Engineer: The target is a SnoaL-like domain-containing protein from Rhodobacterales, or one domain of it: MTFDDINKALIDLLEDGKSDTFVSMMSEDFEMLSIHKSSVGAKGKNREEAIEMMNKLETIADADVKCQIQTPDVIVVTHNSVDGEITLAANQIKDGKINKCVYFRGPK

The starting design is an 86-residue minibinder: MSEEKEKVKKALKTLLDLLKEYDDDLDELEELLDNPDLSDEEISYVAGKLAEAAFEAFVENLPPNPEIVQAIFDVEDAAKDLYEKQ

In silico complex, binder last:
């Protein structure tokens, strides 16, 4: 798993509204959590719930995906969000799949 | 305090200690975490405030500190365990 793989998946998702590439990279026990909206003890989204959310996302013209960290186990990116916001997404890599995505979204 | 809640508290303390390099206004949050009678609402408050501090540290100091990234994963793992036991 590399940044180039995640970059392609995020461009497909965020600019073209196509989740298939990202879905193919998610583990069976994948979880997604937005810390900005979550509290301790709040349930994140499992794989199926995350796919449903991704299929409802509004597209943006320029995702501007940037690699912030790339190790064998962790890939952290930033990208544009709606309304001039930015997302920082920390992706935990396990067995060649994205096992967990924890993300923050807020003003630049 | 349950074993799961104690794990969340410890994970939040680790994250807080790492964030002290970037934010010198964490004393109130640290006092809350040191309180043995910490409520679920107070844990959620501290987690939210530390998440905001982490995000601000990240966007002002890219690339983010990998130790803080790992501490965030550890908080999420502990929170998942707490949620699943309730």
């Amino acid at each position: 798993m590399t940044f180039d793989d995640i970059n392609k998946a995020l461009i497909d998702l965020l600019e073209d509204g196509k989740s298939d590439t990202f879905v193919s990279m998610m583990s069976e026990d994948f979880e997604m959590l937005s810390i900005h909206k979550s509290s301790v003890g709040a349930k994140g989204k499992n794989r199926e719930e995350a796919i449903e959310m991704m299929n409802k996302l509004e597209t943006i013209a320029d995702a501007d995906v940037k690699c912030q960290i790339q190790t064998p186990d962790v890939i952290v990116v930033t990208h544009n969000s709606v309304d001039g916001e930015i997302t920082l997404a920390a992706n935990q890599i396990k067995d060649g799949k994205i096992n967990k995505c924890v993300y923050f979204r807020g003003p630049k | 305090m349950s074993e799961e809640k104690e794990k969340v508290k410890k994970a939040l303390k680790t994250l807080l200690d790492l964030l002290k390099e970037y934010d010198d206004d964490l004393d109130e949050l640290e006092e809350l975490l040191d309180n043995p009678d910490l409520s679920d609402e107070e844990i959620s408050y501290v987690a939210g405030k530390l998440a905001e501090a982490a995000f601000e540290a990240f966007v002002e100091n890219l690339p983010p500190n990998p130790e803080i990234v790992q501490a965030i994963f550890d908080v999420e793992d502990a929170a998942k365990d707490l949620y699943e036991k309730q």

How does it sit?

Analyst: The structures and binding effects here, however plausible, are computed rather than measured. The binder's third and fourth helices lie across the target's strands. Binder Phe55, Phe58 and Ile72 gather around target Phe104, while binder Phe73 rests on a patch including target Val74, Ala90 and Val102. The connecting loop meets target Gln68 and Ile69, and binder Glu76 and Asp77 pair with target Lys100.

Engineer: Does changing the binder's glutamate 52 to lysine outperform the start?

Analyst: No, it is predicted to underperform. This third-helix position has no steady contact, and the variant has no reliable pose, so contacts don't explain the loss. The start remains the incumbent, the design to beat.

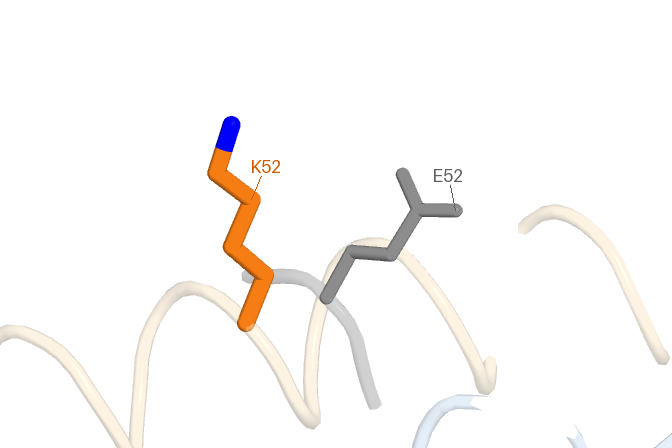
Glutamate 52 to lysine, with the old side chain gray and the new orange; target residues, blue in close-ups, are too distant to appear. These views use one predicted model apiece and draw its polar contacts as dashes; the text counts only contacts that most of the models share.

Engineer: Does it attach better with valine 8 to isoleucine, proline 64 to aspartate, aspartate 77 to glutamate and tyrosine 83 to isoleucine?

Analyst: No, predicted attachment is far weaker, with no dependable placement. In the incumbent, Val8 touches target Val40, Pro64 meets target Gln68 and Ile69, Asp77 pairs with target Lys100, and Tyr83 lies along target Gly41 to Lys43. No single change can be blamed.

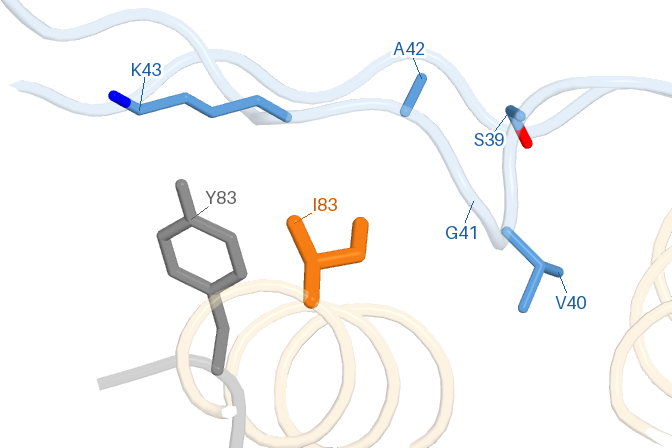
Tyrosine 83 to isoleucine, beside target Ser39 to Lys43.

Engineer: Is affinity gained or lost with glutamate 52 to lysine, glutamate 56 to arginine, asparagine 65 to aspartate and lysine 80 to glutamate?

Analyst: The variant gains predicted affinity and becomes the incumbent. Arg56 adds a hydrogen bond to the backbone of target Pro107. Position 80 trades its salt bridge with target Glu31 for one with target Lys100, despite the like charge now nearby. Lys52 grazes target His36, Asp65 makes no steady contact, and Tyr83 loses target Ala42. The new bonds may explain the gain, but none is isolated.

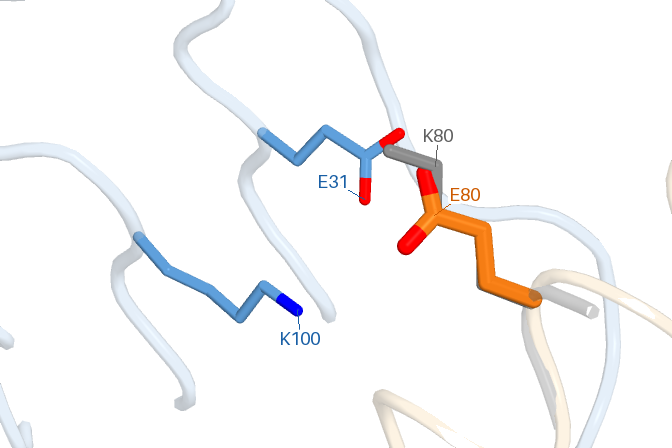
Lysine 80 to glutamate, with target Glu31 and Lys100.

Engineer: Is it correct that isoleucine 72 to tryptophan with aspartate 77 to tryptophan outperforms the incumbent?

Analyst: No, it is predicted to underperform badly, and its pose is uncertain. Ile72's packing on target Phe104 and Asp77's bridge to target Lys100 may leave little room for bulky rings.

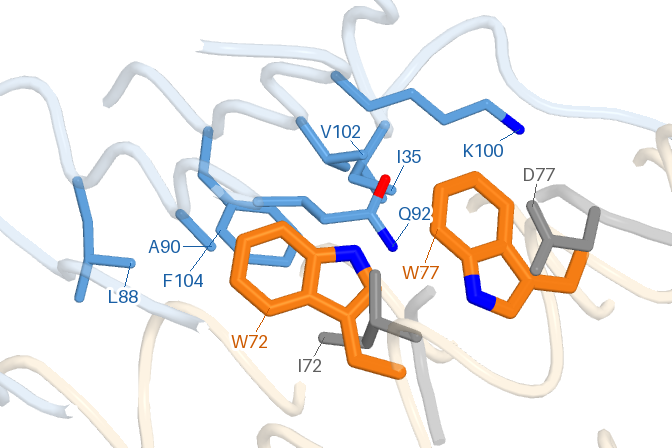
Isoleucine 72 and aspartate 77 to tryptophan, near target Lys100 and Phe104.

Engineer: Does attachment improve with alanine 54 to threonine, phenylalanine 58 to leucine, proline 64 to glycine and glutamate 76 to aspartate?

Analyst: No, modelled attachment is much poorer, with no clear pose. Ala54 has no steady contact, but Phe58 covers target Leu88 and Phe104, Pro64 meets target Gln68 and Ile69, and Glu76 touches target Leu33. Smaller replacements may sacrifice that packing.

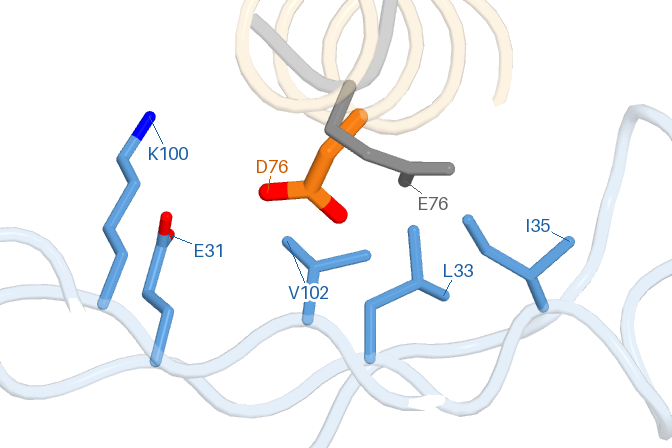
Glutamate 76 to aspartate, near target Glu31, Leu33 and Lys100.

Engineer: Does glutamate 80 to arginine gain or lose affinity?

Analyst: It loses predicted affinity. Arg80 bridges to target Glu31 instead of target Lys100, while binder Glu76 pairs with that lysine, close to target Glu31. This resembles the starting arrangement and suggests that position 80 does better pairing with the lysine.

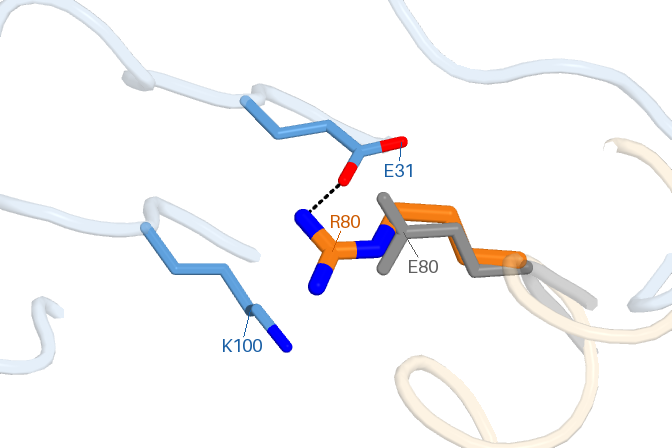
Glutamate 80 to arginine, with target Glu31 and Lys100.

Engineer: Does valine 69 to threonine with isoleucine 72 to glutamine outperform the incumbent?

Analyst: No, the prediction puts it far behind, without a settled pose. These fourth-helix residues lie against target Val76 and Phe104 respectively, nonpolar surfaces that probably cannot repay polar groups for giving up water.

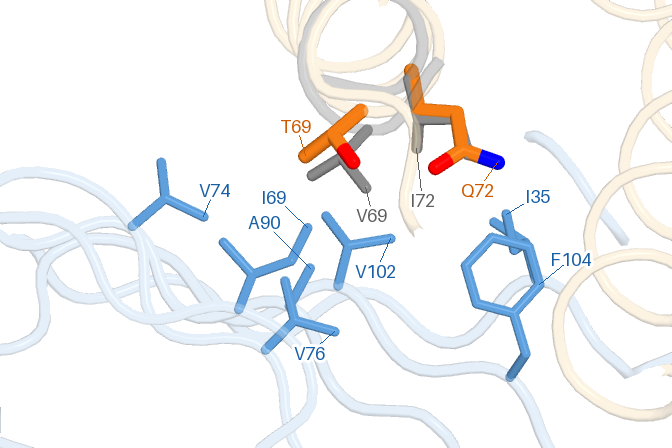
Valine 69 to threonine and isoleucine 72 to glutamine, overlaid on the earlier pose near target Val76 and Phe104.

Engineer: Does it attach better with phenylalanine 58 to methionine, leucine 62 to phenylalanine, glutamate 80 to aspartate and glutamine 86 to isoleucine?

Analyst: No, it is predicted to attach less well, in a different pose. Position 58 moves from target Leu88 and Phe104 to target Ile35 and Val102. Position 62 leaves target Gln68 for a patch including target Leu33 and Lys100. Asp80 lacks the salt bridge, and position 86 still has no steady contact. The rearrangement obscures individual effects.

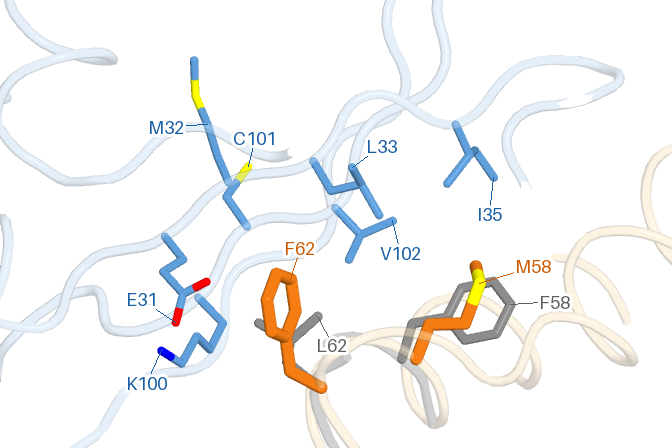
Phenylalanine 58 to methionine and leucine 62 to phenylalanine, with the old binder overlaid on the new pose near target Leu33, Ile35 and Val102.

Engineer: Does alanine 51 to serine gain or lose affinity?

Analyst: It gains predicted affinity and is carried forward. Ala51, in the third helix, rests on target Ile35, whereas serine hydrogen-bonds to the backbone of target Val40. Elsewhere, Leu62 picks up target Thr78, Pro64 target Leu88, and Glu76 target Gly41. The small hydroxyl seems to secure the target's loop and help seat the binder.

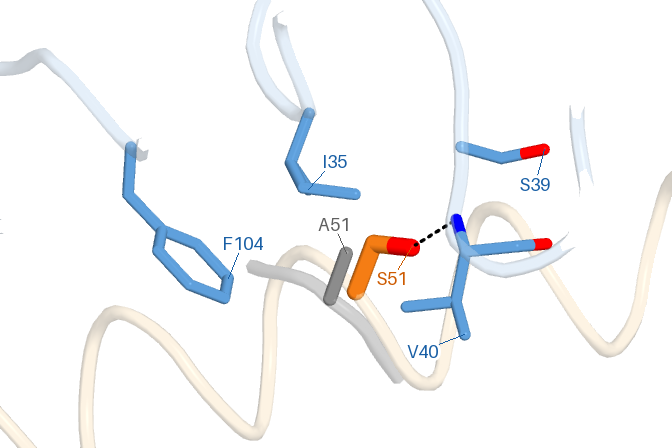
Alanine 51 to serine, near target Ile35, Ser39 and Val40.

Engineer: Is it correct that glutamate 76 to leucine with aspartate 81 to glutamate outperforms this incumbent?

Analyst: No, it is predicted to underperform by a wide margin. Leu76 keeps target Leu33 and adds target Val102, but lacks the backbone hydrogen bond to target Gly41. Ser51's bond also disappears, despite some new packing elsewhere. Position 81 has no steady contact either way, so weaker anchoring of the loop is the likelier cause.

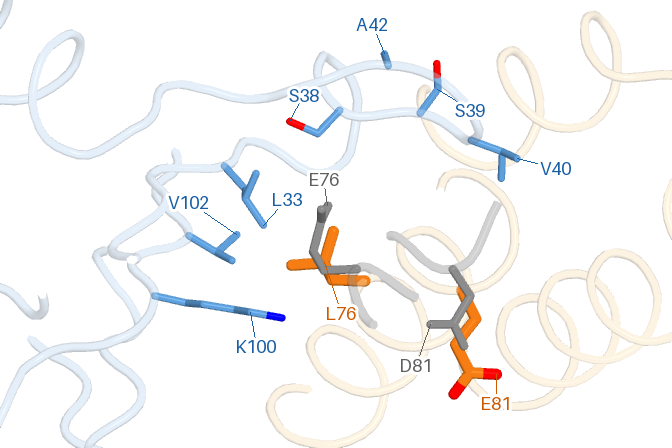
Glutamate 76 to leucine and aspartate 81 to glutamate, with target Leu33, Val40 and Val102.

Engineer: Does proline 64 to aspartate alone improve attachment?

Analyst: No, computed attachment is far weaker, with no trustworthy pose. Pro64 nestles against target Gln68, Ile69 and Leu88. Its ring probably both stiffens the binder's loop and suits this largely nonpolar patch.

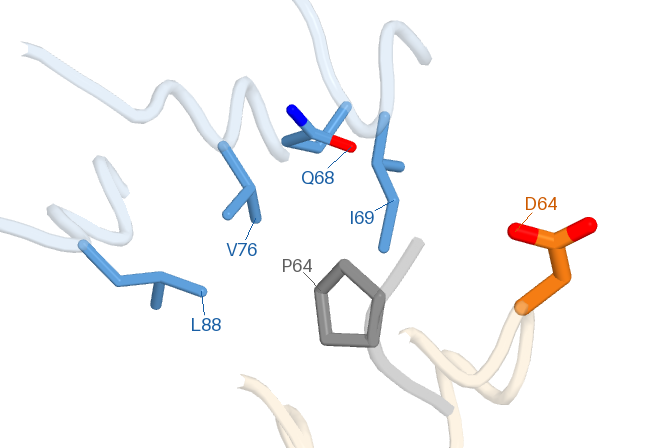
Proline 64 to aspartate, overlaid on the earlier pose near target Gln68, Ile69 and Leu88.

Engineer: Is affinity gained or lost with proline 66 to tryptophan, valine 69 to leucine, glutamate 76 to proline and tyrosine 83 to tryptophan?

Analyst: Predicted affinity falls sharply, and placement is uncertain. Larger side chains may crowd Pro66's site at target Ile69, Val69's at target Val76, or Tyr83's backbone bonds to target Gly41 and Lys43. Proline at 76 could also distort the helix and forfeit the bond to target Gly41.

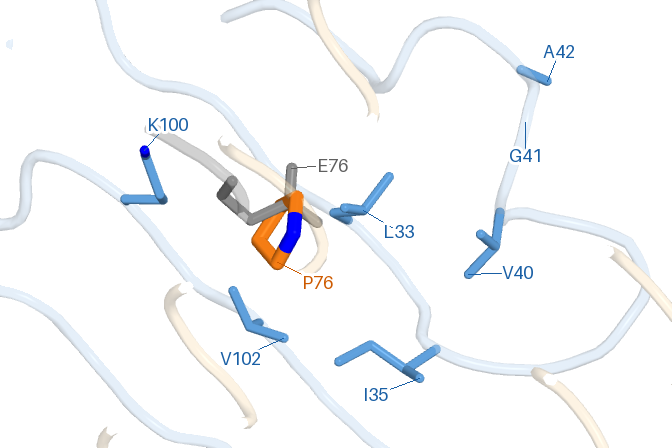
Glutamate 76 to proline, near target Leu33 and Gly41.

Engineer: Does serine 44 to lysine with valine 59 to isoleucine outperform the incumbent?

Analyst: Yes, it is predicted to, and both changes are kept. Val59 touches target Lys108, and the longer isoleucine also reaches target Ile86 and Leu88. Position 44 has no steady contact before or after, so added hydrophobic packing is a plausible cause, though not isolated.

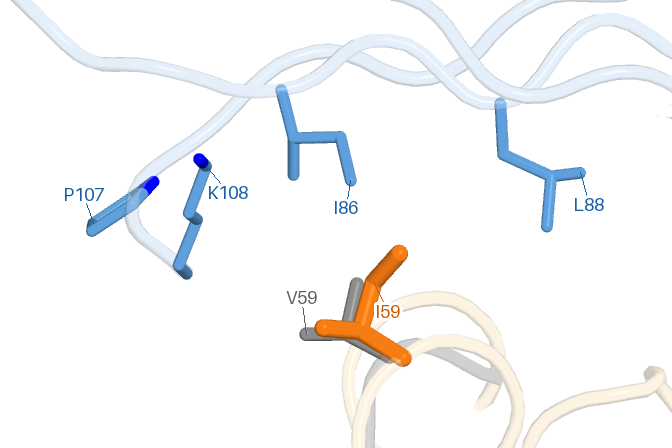
Valine 59 to isoleucine, near target Ile86, Leu88 and Lys108.

Engineer: Does it attach better with alanine 47 to valine, arginine 56 to leucine, phenylalanine 73 to arginine and glutamate 76 to aspartate?

Analyst: No, expected attachment is much worse, with no convincing pose. Ala47 only brushes target Ser39 and Val40. Leucine cannot copy arginine's side-chain bonding at target Pro107 and Lys108, Arg73 brings charge to a largely nonpolar patch, and Asp76 may fall short of target Gly41. Any could contribute.

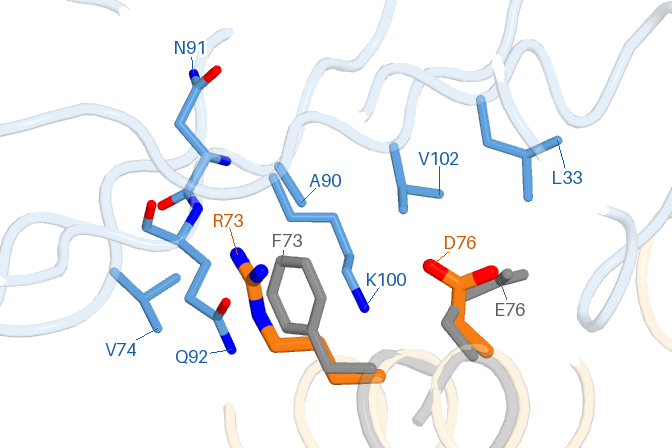
Phenylalanine 73 to arginine and glutamate 76 to aspartate, overlaid on the earlier pose near target Leu33, Val74 and Lys100.

Engineer: Does leucine 62 to isoleucine with glutamine 70 to arginine gain or lose affinity?

Analyst: It loses a great deal of predicted affinity, and no firm pose emerges. Leu62 fits against target Gln68 and Thr78, while Gln70 has no steady partner. Altered branching or added charge might matter, but the contacts don't explain so large a drop.

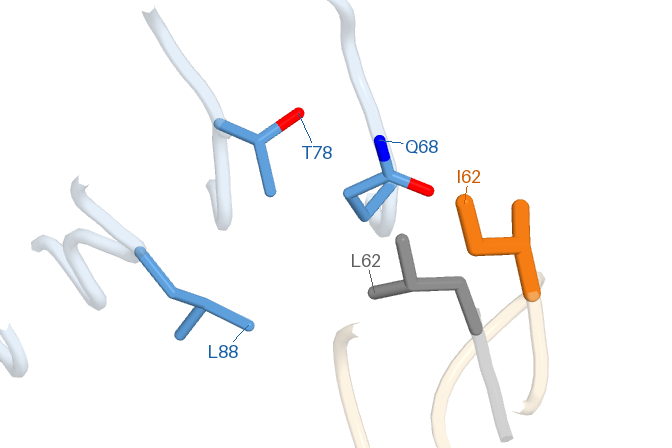
Leucine 62 to isoleucine, near target Gln68, Thr78 and Leu88.

Engineer: Does combining arginine 56 to methionine, proline 64 to glutamate, alanine 79 to valine and tyrosine 83 to phenylalanine outperform the incumbent?

Analyst: No, it is predicted to underperform greatly and cannot be placed reliably. It removes the polar groups of Arg56 and Tyr83, both backbone-bonding residues, replaces the loop proline, and adds bulk where Ala79 meets target Gly41. Their effects can't be separated.

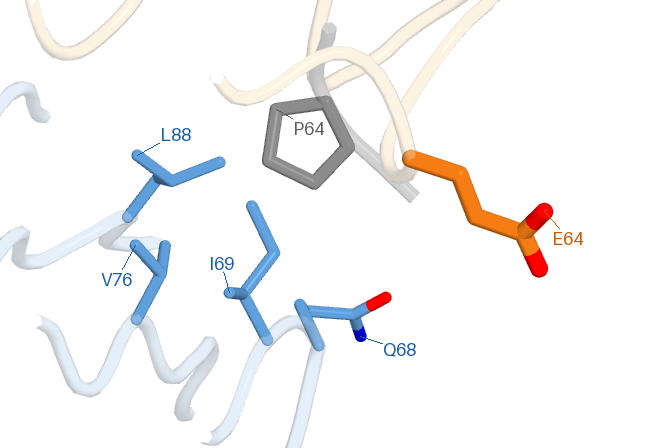
Proline 64 to glutamate, overlaid on the earlier pose near target Gln68, Ile69 and Leu88.

Engineer: Does attachment improve with aspartate 25 to glycine and proline 64 to serine?

Analyst: No, predicted attachment is far poorer, with the pose unresolved. Asp25 has no steady contact, whereas Pro64 meets target Gln68, Ile69 and Leu88. Serine is neutral, hinting that losing the ring matters even without added charge, though Gly25 may contribute.

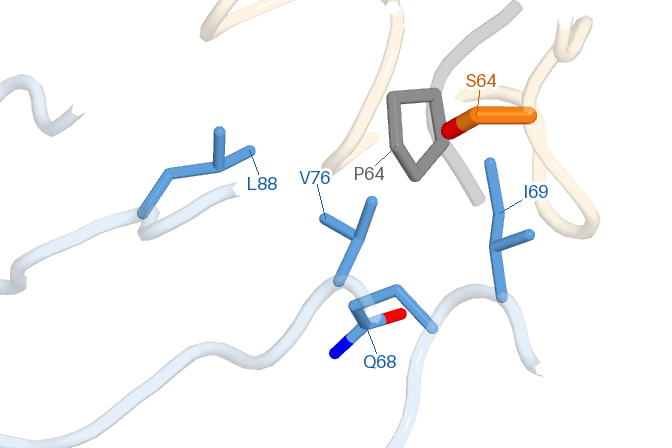
Proline 64 to serine, near target Gln68, Ile69 and Leu88.

Engineer: Is affinity gained or lost with phenylalanine 73 to aspartate and glutamate 76 to leucine?

Analyst: Computed affinity drops steeply, leaving no credible pose. Phe73 spans target Val74, Ala90, Gln92, Lys100 and Val102, a surface that a small acid probably covers poorly. Leucine also lacks the carboxylate for bonding to target Gly41.

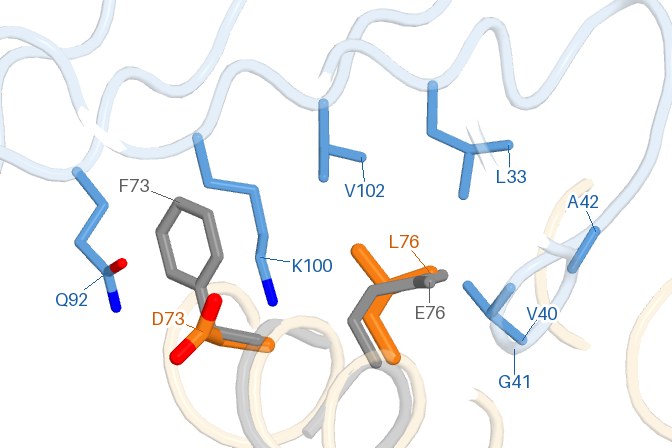
Phenylalanine 73 to aspartate and glutamate 76 to leucine, overlaid on the earlier pose near target Gly41, Gln92 and Val102.

Engineer: Which design is best overall?

Analyst: The incumbent carrying Lys44, Ser51, Lys52, Arg56, Ile59, Asp65 and Glu80. It is predicted to bind far better than the start, with a confidently modelled interface. Its sequence is: MSEEKEKVKKALKTLLDLLKEYDDDLDELEELLDNPDLSDEEIKYVAGKLSKAAFRAFIENLPPDPEIVQAIFDVEDAAEDLYEKQ

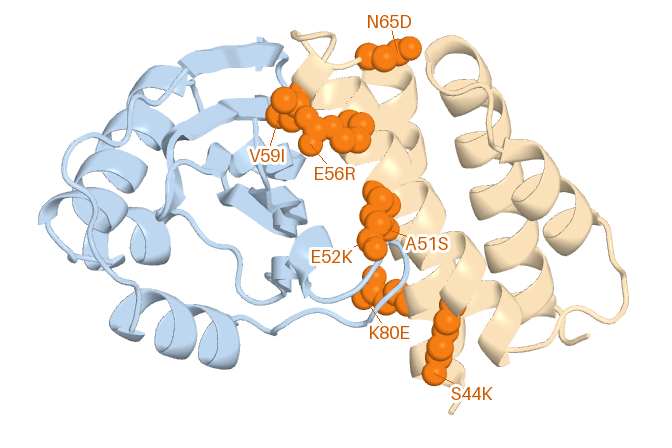
The final complex, with the target pale blue, the binder pale orange and side chains differing from the start as orange spheres.

Engineer: What does this target want from a binder?

Analyst: The predictions favor nonpolar cover for its strands: binder Phe55, Phe58 and Ile72 around target Phe104, Ile59 on target Ile86 and Leu88, Val69 on target Val76, and an aromatic at 73, with Leu62 and Pro64 in the connecting loop. Around that core, they favor hydrogen bonds to the target's loop backbones from binder Ser51, Arg56, Glu76 and Tyr83, and acids at 77 and 80 facing target Lys100.

Single changes support serine at 51, proline over aspartate at 64, and glutamate over arginine at 80. Combined changes argue, less specifically, against other replacements of Pro64, polar or oversized residues in the core, and giving up Glu76.